Reading a minibinder's interface with ribosome-binding factor A

The target is ribosome-binding factor A from Nevskiaceae: MKEFPRKLRINTQLQRELSELIVSHLTDPRLEGVSITTVDVAGDLRNATIRVSSLGSDAELAQAVTALHGAVPLLRKALGARLRMRYTPQLHFRADTQIRQADRLTQLIRDAVQSDKKHSPDPDAEPDQD

The starting design is a minibinder of 92 residues: PTLAERRFNIYVNAGKELIREEPISEEERREYEELLVEVSAEEGADVIELLNRAEAAGASESVIARLLRELEMRVKNVTLLILHHIKQRLAQ

The binder's first helix lies along the target helix running from Gln101 to Lys117. Its second meets the target's N-terminal region, including Phe4, Leu8 and Arg9. Its third touches both regions and reaches the target strand around Val39.

All structures and binding effects here come from computation, not measurement. Each variant edits the binder and is compared with the baseline, the best design so far. Edits carry forward only when their variant becomes the baseline.

What happens with Tyr32 to Ile and Asn77 to Lys?

Result: The variant ranks lower. In the second helix, Tyr32 rests against target Met1 and Phe4, whereas Ile only grazes Phe4. In the third, Lys77 still touches target Gln15 but lacks Asn's hydrogen bond to it. Either loss could matter.

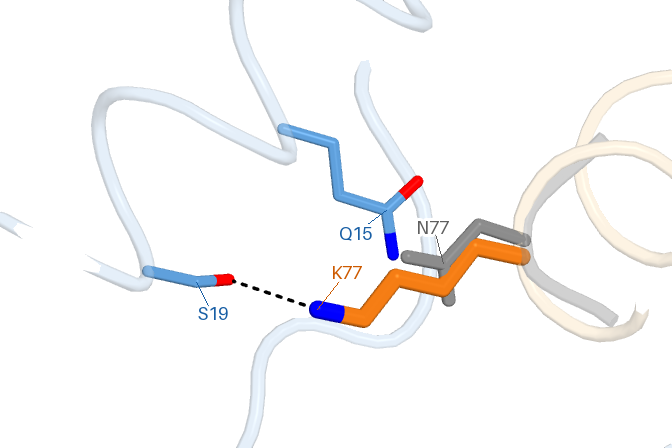
Asn77 to Lys beside target Gln15 and Ser19, with the old side chain gray, the new one orange and target residues blue. These views use one predicted model apiece and draw its polar contacts as dashes; only those that persist from model to model count as bonds in the text.

How do Glu17 to Phe and Glu22 to Tyr fare?

Result: The predicted effect is positive, and this becomes the baseline. In the first helix, Phe17 settles against target Leu108, which Glu hardly reaches. Tyr22, in a loop, preserves the hydrogen bond to target Gln101, while binder Lys87 loses touch with that residue. Covering a leucine with a nonpolar ring may help, though either edit could be responsible.

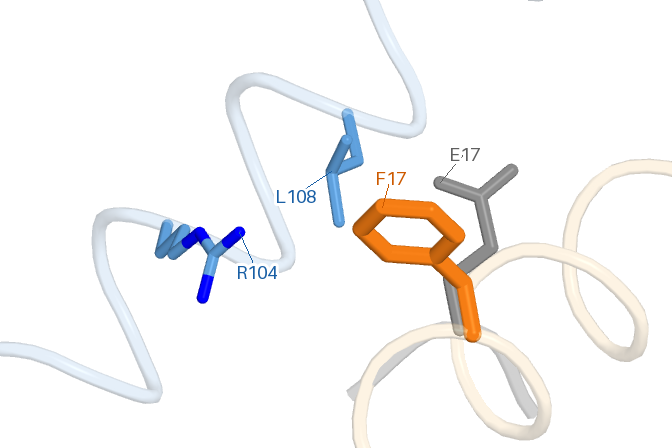
Glu17 to Phe, with target Arg104 and Leu108.

What about Ala14 to Ser with Leu81 to Arg?

Result: This variant ranks far lower, with no reliable binding arrangement predicted. In the baseline, Ala14 lightly brushes target Leu105, Leu108 and Ile109, while third-helix Leu81 nestles among target Leu8, Asn11, Thr12, Thr38 and Val39. A long, charged arginine may not fit there, and serine may suit its nonpolar neighbors poorly.

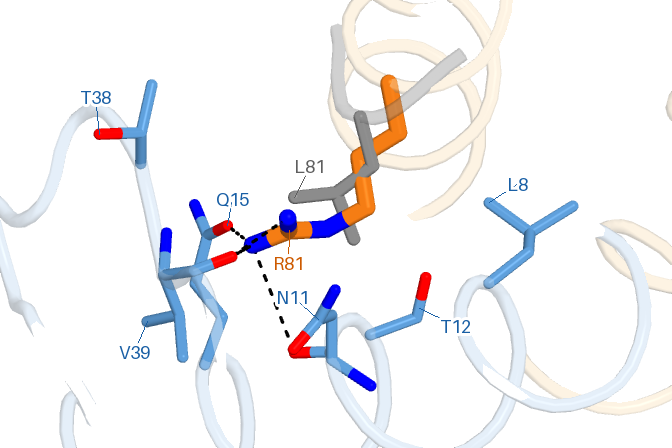
Leu81 to Arg amid target Leu8, Asn11, Thr12, Gln15, Thr38 and Val39.

What follows from Glu72 to Gln and Leu81 to Asn?

Result: The variant ranks higher and takes over as baseline. Gln72, in the third helix, keeps contact with target Ile109. Asn81 stays against target Leu8 and hydrogen-bonds to target Asn11 and the backbone of Val39, suggesting that a short amide suits this partly polar pocket.

Nearby, binder Val78 gains contact with target Thr12 and binder Arg74 with target Arg16. Binder Gln88 loses its hydrogen bond to target Asp40, and binder Glu70 comes near the similarly charged target Glu20. The edits' separate contributions are unknown.

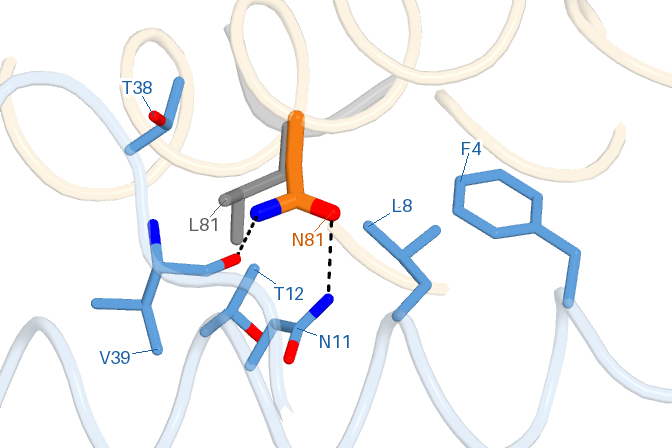
Leu81 to Asn, with target Phe4, Leu8, Asn11, Thr12, Thr38 and Val39.

Where do Gly15 to Ala and His85 to Tyr lead?

Result: The predicted effect is strongly negative. First-helix Ala15 just skims target Leu105, as Gly does, and third-helix Tyr85 keeps His's contact with target Phe4. Binder Ala14 gains contact with target Leu108 and Ile109, while binder Leu80 loses target Leu105. These shifts do not clearly explain so large a drop.

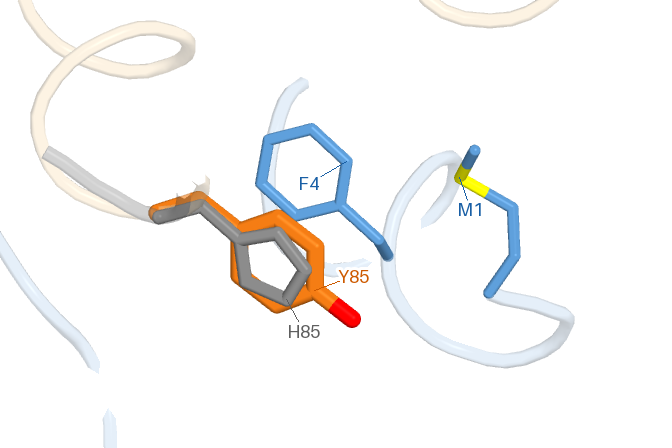
His85 to Tyr near target Met1 and Phe4.

How does the design respond to Val78 to Phe and Asn81 to Ser?

Result: It ranks far lower, and the complex can no longer be modelled with confidence. Baseline Val78 fits against target Leu8 and Thr12, where a bulky ring may crowd the third helix. Serine may be too short to reproduce Asn81's bonds to target Asn11 and Val39.

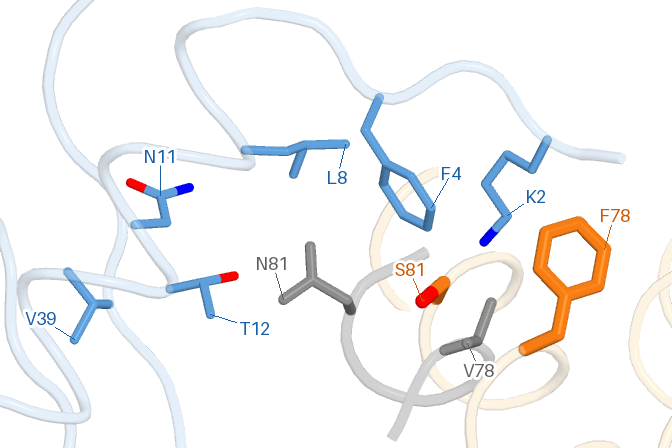
Asn81 to Ser and Val78 to Phe, with target Lys2, Phe4, Leu8, Asn11, Thr12 and Val39.

What is the effect of Val39 to Arg and Glu70 to Leu?

Result: The variant falls far below the baseline. In the second helix, Arg39 retains Val's contacts with target Leu8 and Arg9 and adds a hydrogen bond to target Thr12, but puts positive charge beside Arg9. Binder Val78 loses target Leu8. Leu70 removes the like-charge pairing with target Glu20 but finds no lasting partner. Repulsion near Arg9 is a plausible cause of the drop.

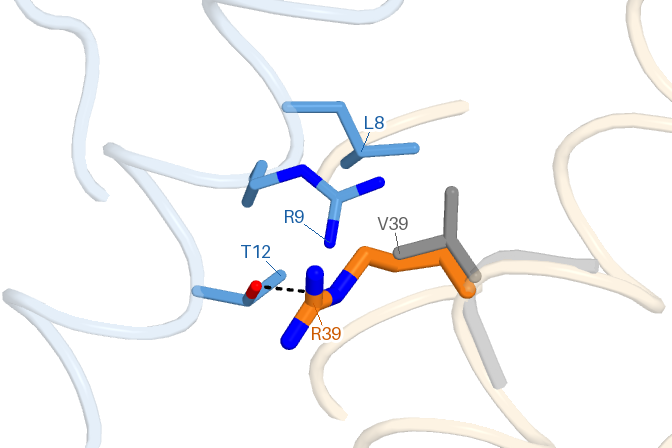
Val39 to Arg beside target Leu8, Arg9 and Thr12.

What comes of Leu35 to Phe and Asn81 to Gln?

Result: The predicted effect is large and negative. Second-helix Phe35 keeps target Phe4 but trades Pro5 for Leu8 and Arg9, both of which binder Val39 loses. Gln81 still bonds to the backbone of target Val39 but leaves target Leu8 and Asn11. Although binder Gln88 regains its bond to target Asp40, either larger side chain may disturb a close fit.

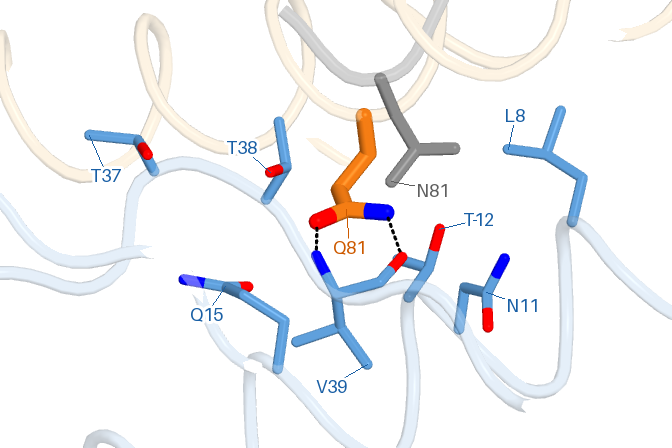
Asn81 to Gln, with target Leu8, Asn11, Thr12, Gln15, Thr37, Thr38 and Val39.

How do Glu21 to Ser and Glu43 to His compare?

Result: The pair ranks lower. First-helix Glu21 forms a salt bridge with target Arg104, while Ser makes no consistent contact. Second-helix His43 touches target Thr12 and Arg16 but lacks Glu's salt bridge to Arg16. Removing acidic partners from these arginines probably costs something.

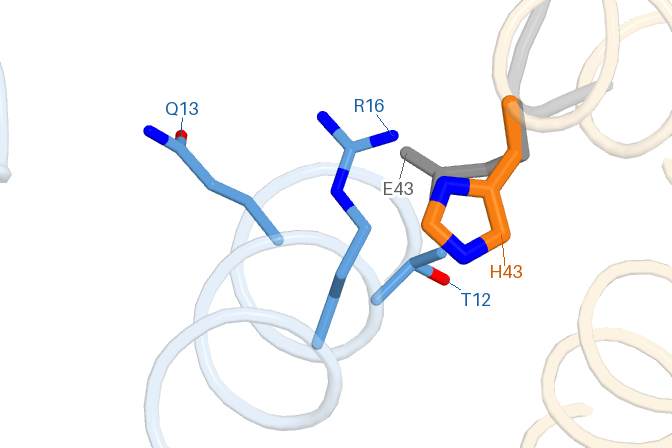
Glu43 to His near target Thr12, Gln13 and Arg16.

What do Leu35 to Arg and Asn77 to Gln do?

Result: The variant ranks far lower and yields no dependable model of the complex. Arg35 replaces a nonpolar partner of target Phe4 and Pro5 with a positive charge, in an already basic region. Gln77 lengthens the side chain that bonds to target Gln15. Both 77 substitutions may spoil that bond, but neither is tested alone.

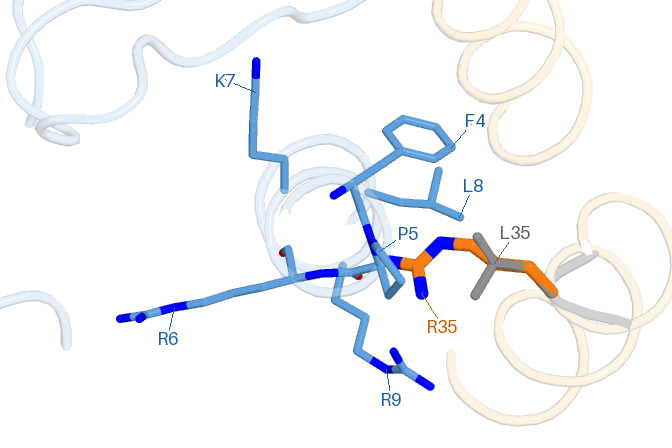
Leu35 to Arg, laid onto the baseline's pose, with target Phe4, Pro5, Arg6, Lys7, Leu8 and Arg9.

And Glu38 to Gln with Glu43 to Asn?

Result: The ranking is about the same. Second-helix Gln38 gives up the salt bridge to target Arg9 and scarcely touches it. Asn43 swaps the bridge to target Arg16 for a hydrogen bond. Neither bridge appears essential, perhaps because binder Glu42 still pairs with Arg9 and Arg16 keeps a polar partner.

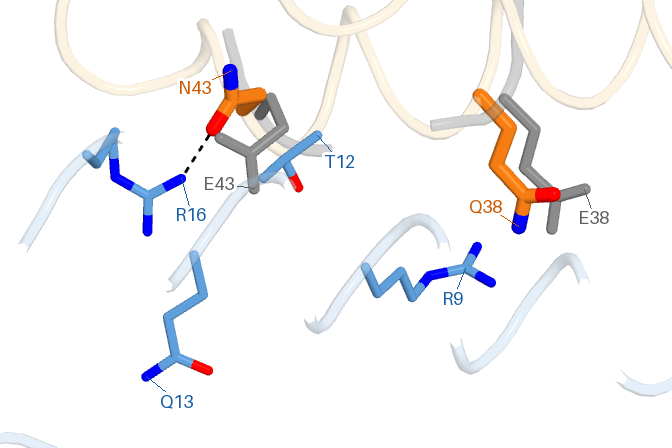
Glu43 to Asn and Glu38 to Gln, with target Arg9, Thr12, Gln13 and Arg16.

What changes with Tyr11 to Ala and Arg74 to Thr?

Result: The predicted effect is negative. First-helix Ala11 still touches target Ile109, but has much less surface to offer. Third-helix Thr74 loses Arg's contact with target Arg16, along with their like-charge proximity. Lost packing at either position may outweigh any relief from repulsion.

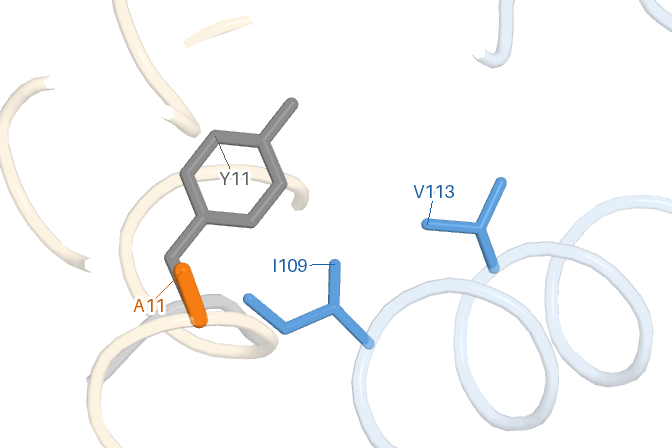
Tyr11 to Ala beside target Ile109 and Val113.

How do Leu83 to Met and Gln88 to Arg turn out?

Result: The variant ranks level with the baseline, which stays. In the third helix, Met83 lies against target Gln101 as Leu does. Arg88 turns a glancing contact with target Asp40 into a salt bridge. That brings no clear predicted benefit, perhaps because water competes for charges at the interface's edge.

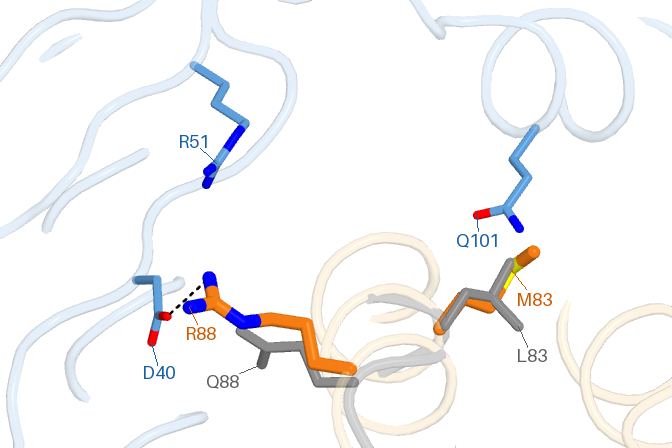
Gln88 to Arg and Leu83 to Met, with target Asp40, Arg51 and Gln101.

What happens with Ala65 to Ser and Thr79 to Ile?

Result: The variant ranks higher and is the new baseline. Both positions are in the third helix. Ser65 faintly touches target Gln129, where Ala has no regular contact. Ile79 lies against target Leu105 as Thr does, but is larger and fully nonpolar. A better match to that leucine is plausible, though the edits are not separated.

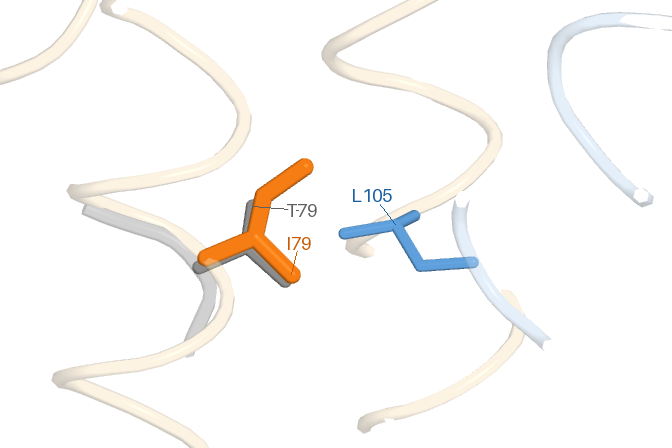
Thr79 to Ile against target Leu105.

What about Phe17 to Val and Ser65 to Asp?

Result: The predicted effect is roughly neutral, so the baseline stands. Val17 only grazes target Leu108, and Asp65 loses the faint contact with target Gln129. Neither the ring at 17 nor the serine at 65 seems indispensable, which cautions against crediting them with the earlier gains.

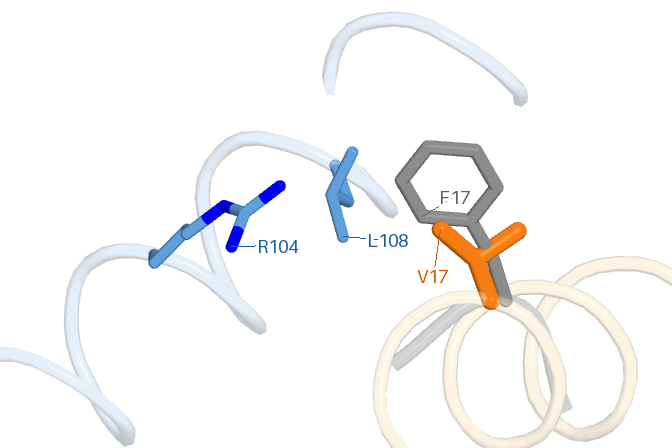
Phe17 to Val, with target Arg104 and Leu108.

Where do Tyr32 to Phe and Gln72 to Lys leave the design?

Result: It ranks about the same, and neither edit is kept. Phe32 retains target Met1 and Phe4, unlike the earlier Ile, suggesting that the ring matters more than the hydroxyl. Lys72 keeps target Ile109 and adds a salt bridge to Asp128 in the target's tail, without evident gain.

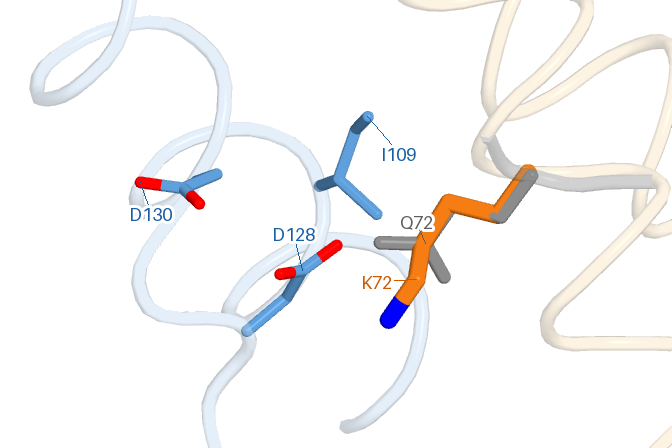
Gln72 to Lys near target Ile109, Asp128 and Asp130.

How do Glu21 to Asp and Glu31 to Gln fare?

Result: The ranking hardly changes, and the baseline remains. Asp21 preserves the salt bridge to target Arg104, and second-helix Gln31 preserves contact with target Met1. A shorter acid appears sufficient at 21, while charge seems optional at 31.

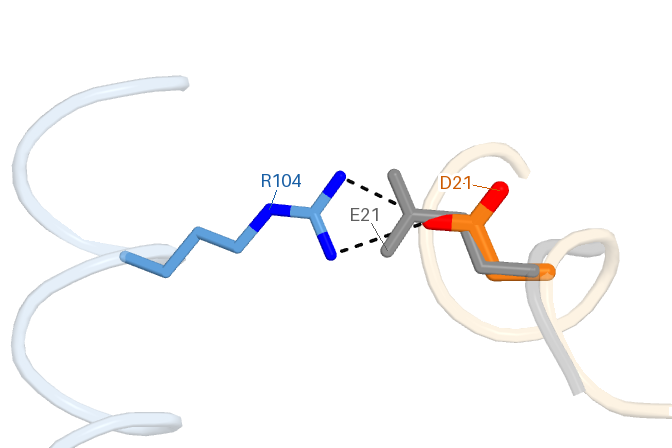
Glu21 to Asp beside target Arg104.

The best design overall carries Glu17 to Phe, Glu22 to Tyr, Ala65 to Ser, Glu72 to Gln, Thr79 to Ile and Leu81 to Asn. It ranks far higher than the start, and its interface is predicted with confidence.

Its sequence is: PTLAERRFNIYVNAGKFLIREYPISEEERREYEELLVEVSAEEGADVIELLNRAEAAGASESVISRLLRELQMRVKNVILNILHHIKQRLAQ

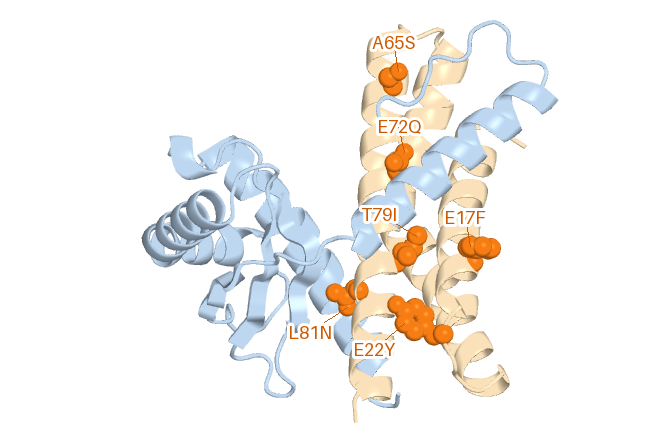
The final complex, with the target pale blue, the binder pale orange and side chains that differ from the start as orange spheres.

What does this target want from a binder? Since edits come in pairs, single-position lessons are inferences. The predictions favor nonpolar cover for target Leu105, Leu108 and Ile109, supplied by binder Tyr11, Leu18, Ile79, Leu80 and Phe or Val at 17. Around target Phe4 and Leu8, they favor an aromatic ring at binder position 32, His85, and the modestly sized Leu35, Val39 and Val78.

Among polar contacts, they favor binder Asn81 bonding to target Asn11 and the Val39 backbone, Asn77 bonding to target Gln15, and an acid at 21 facing target Arg104. Neutral amides appear acceptable at 38 and 43, and added salt bridges from 72 or 88 offer no clear gain.

The predictions argue against extra bulk or positive charge near target Leu8 and Arg9, against Arg, Ser or Gln at binder position 81, and against combining Ala15 with Tyr85.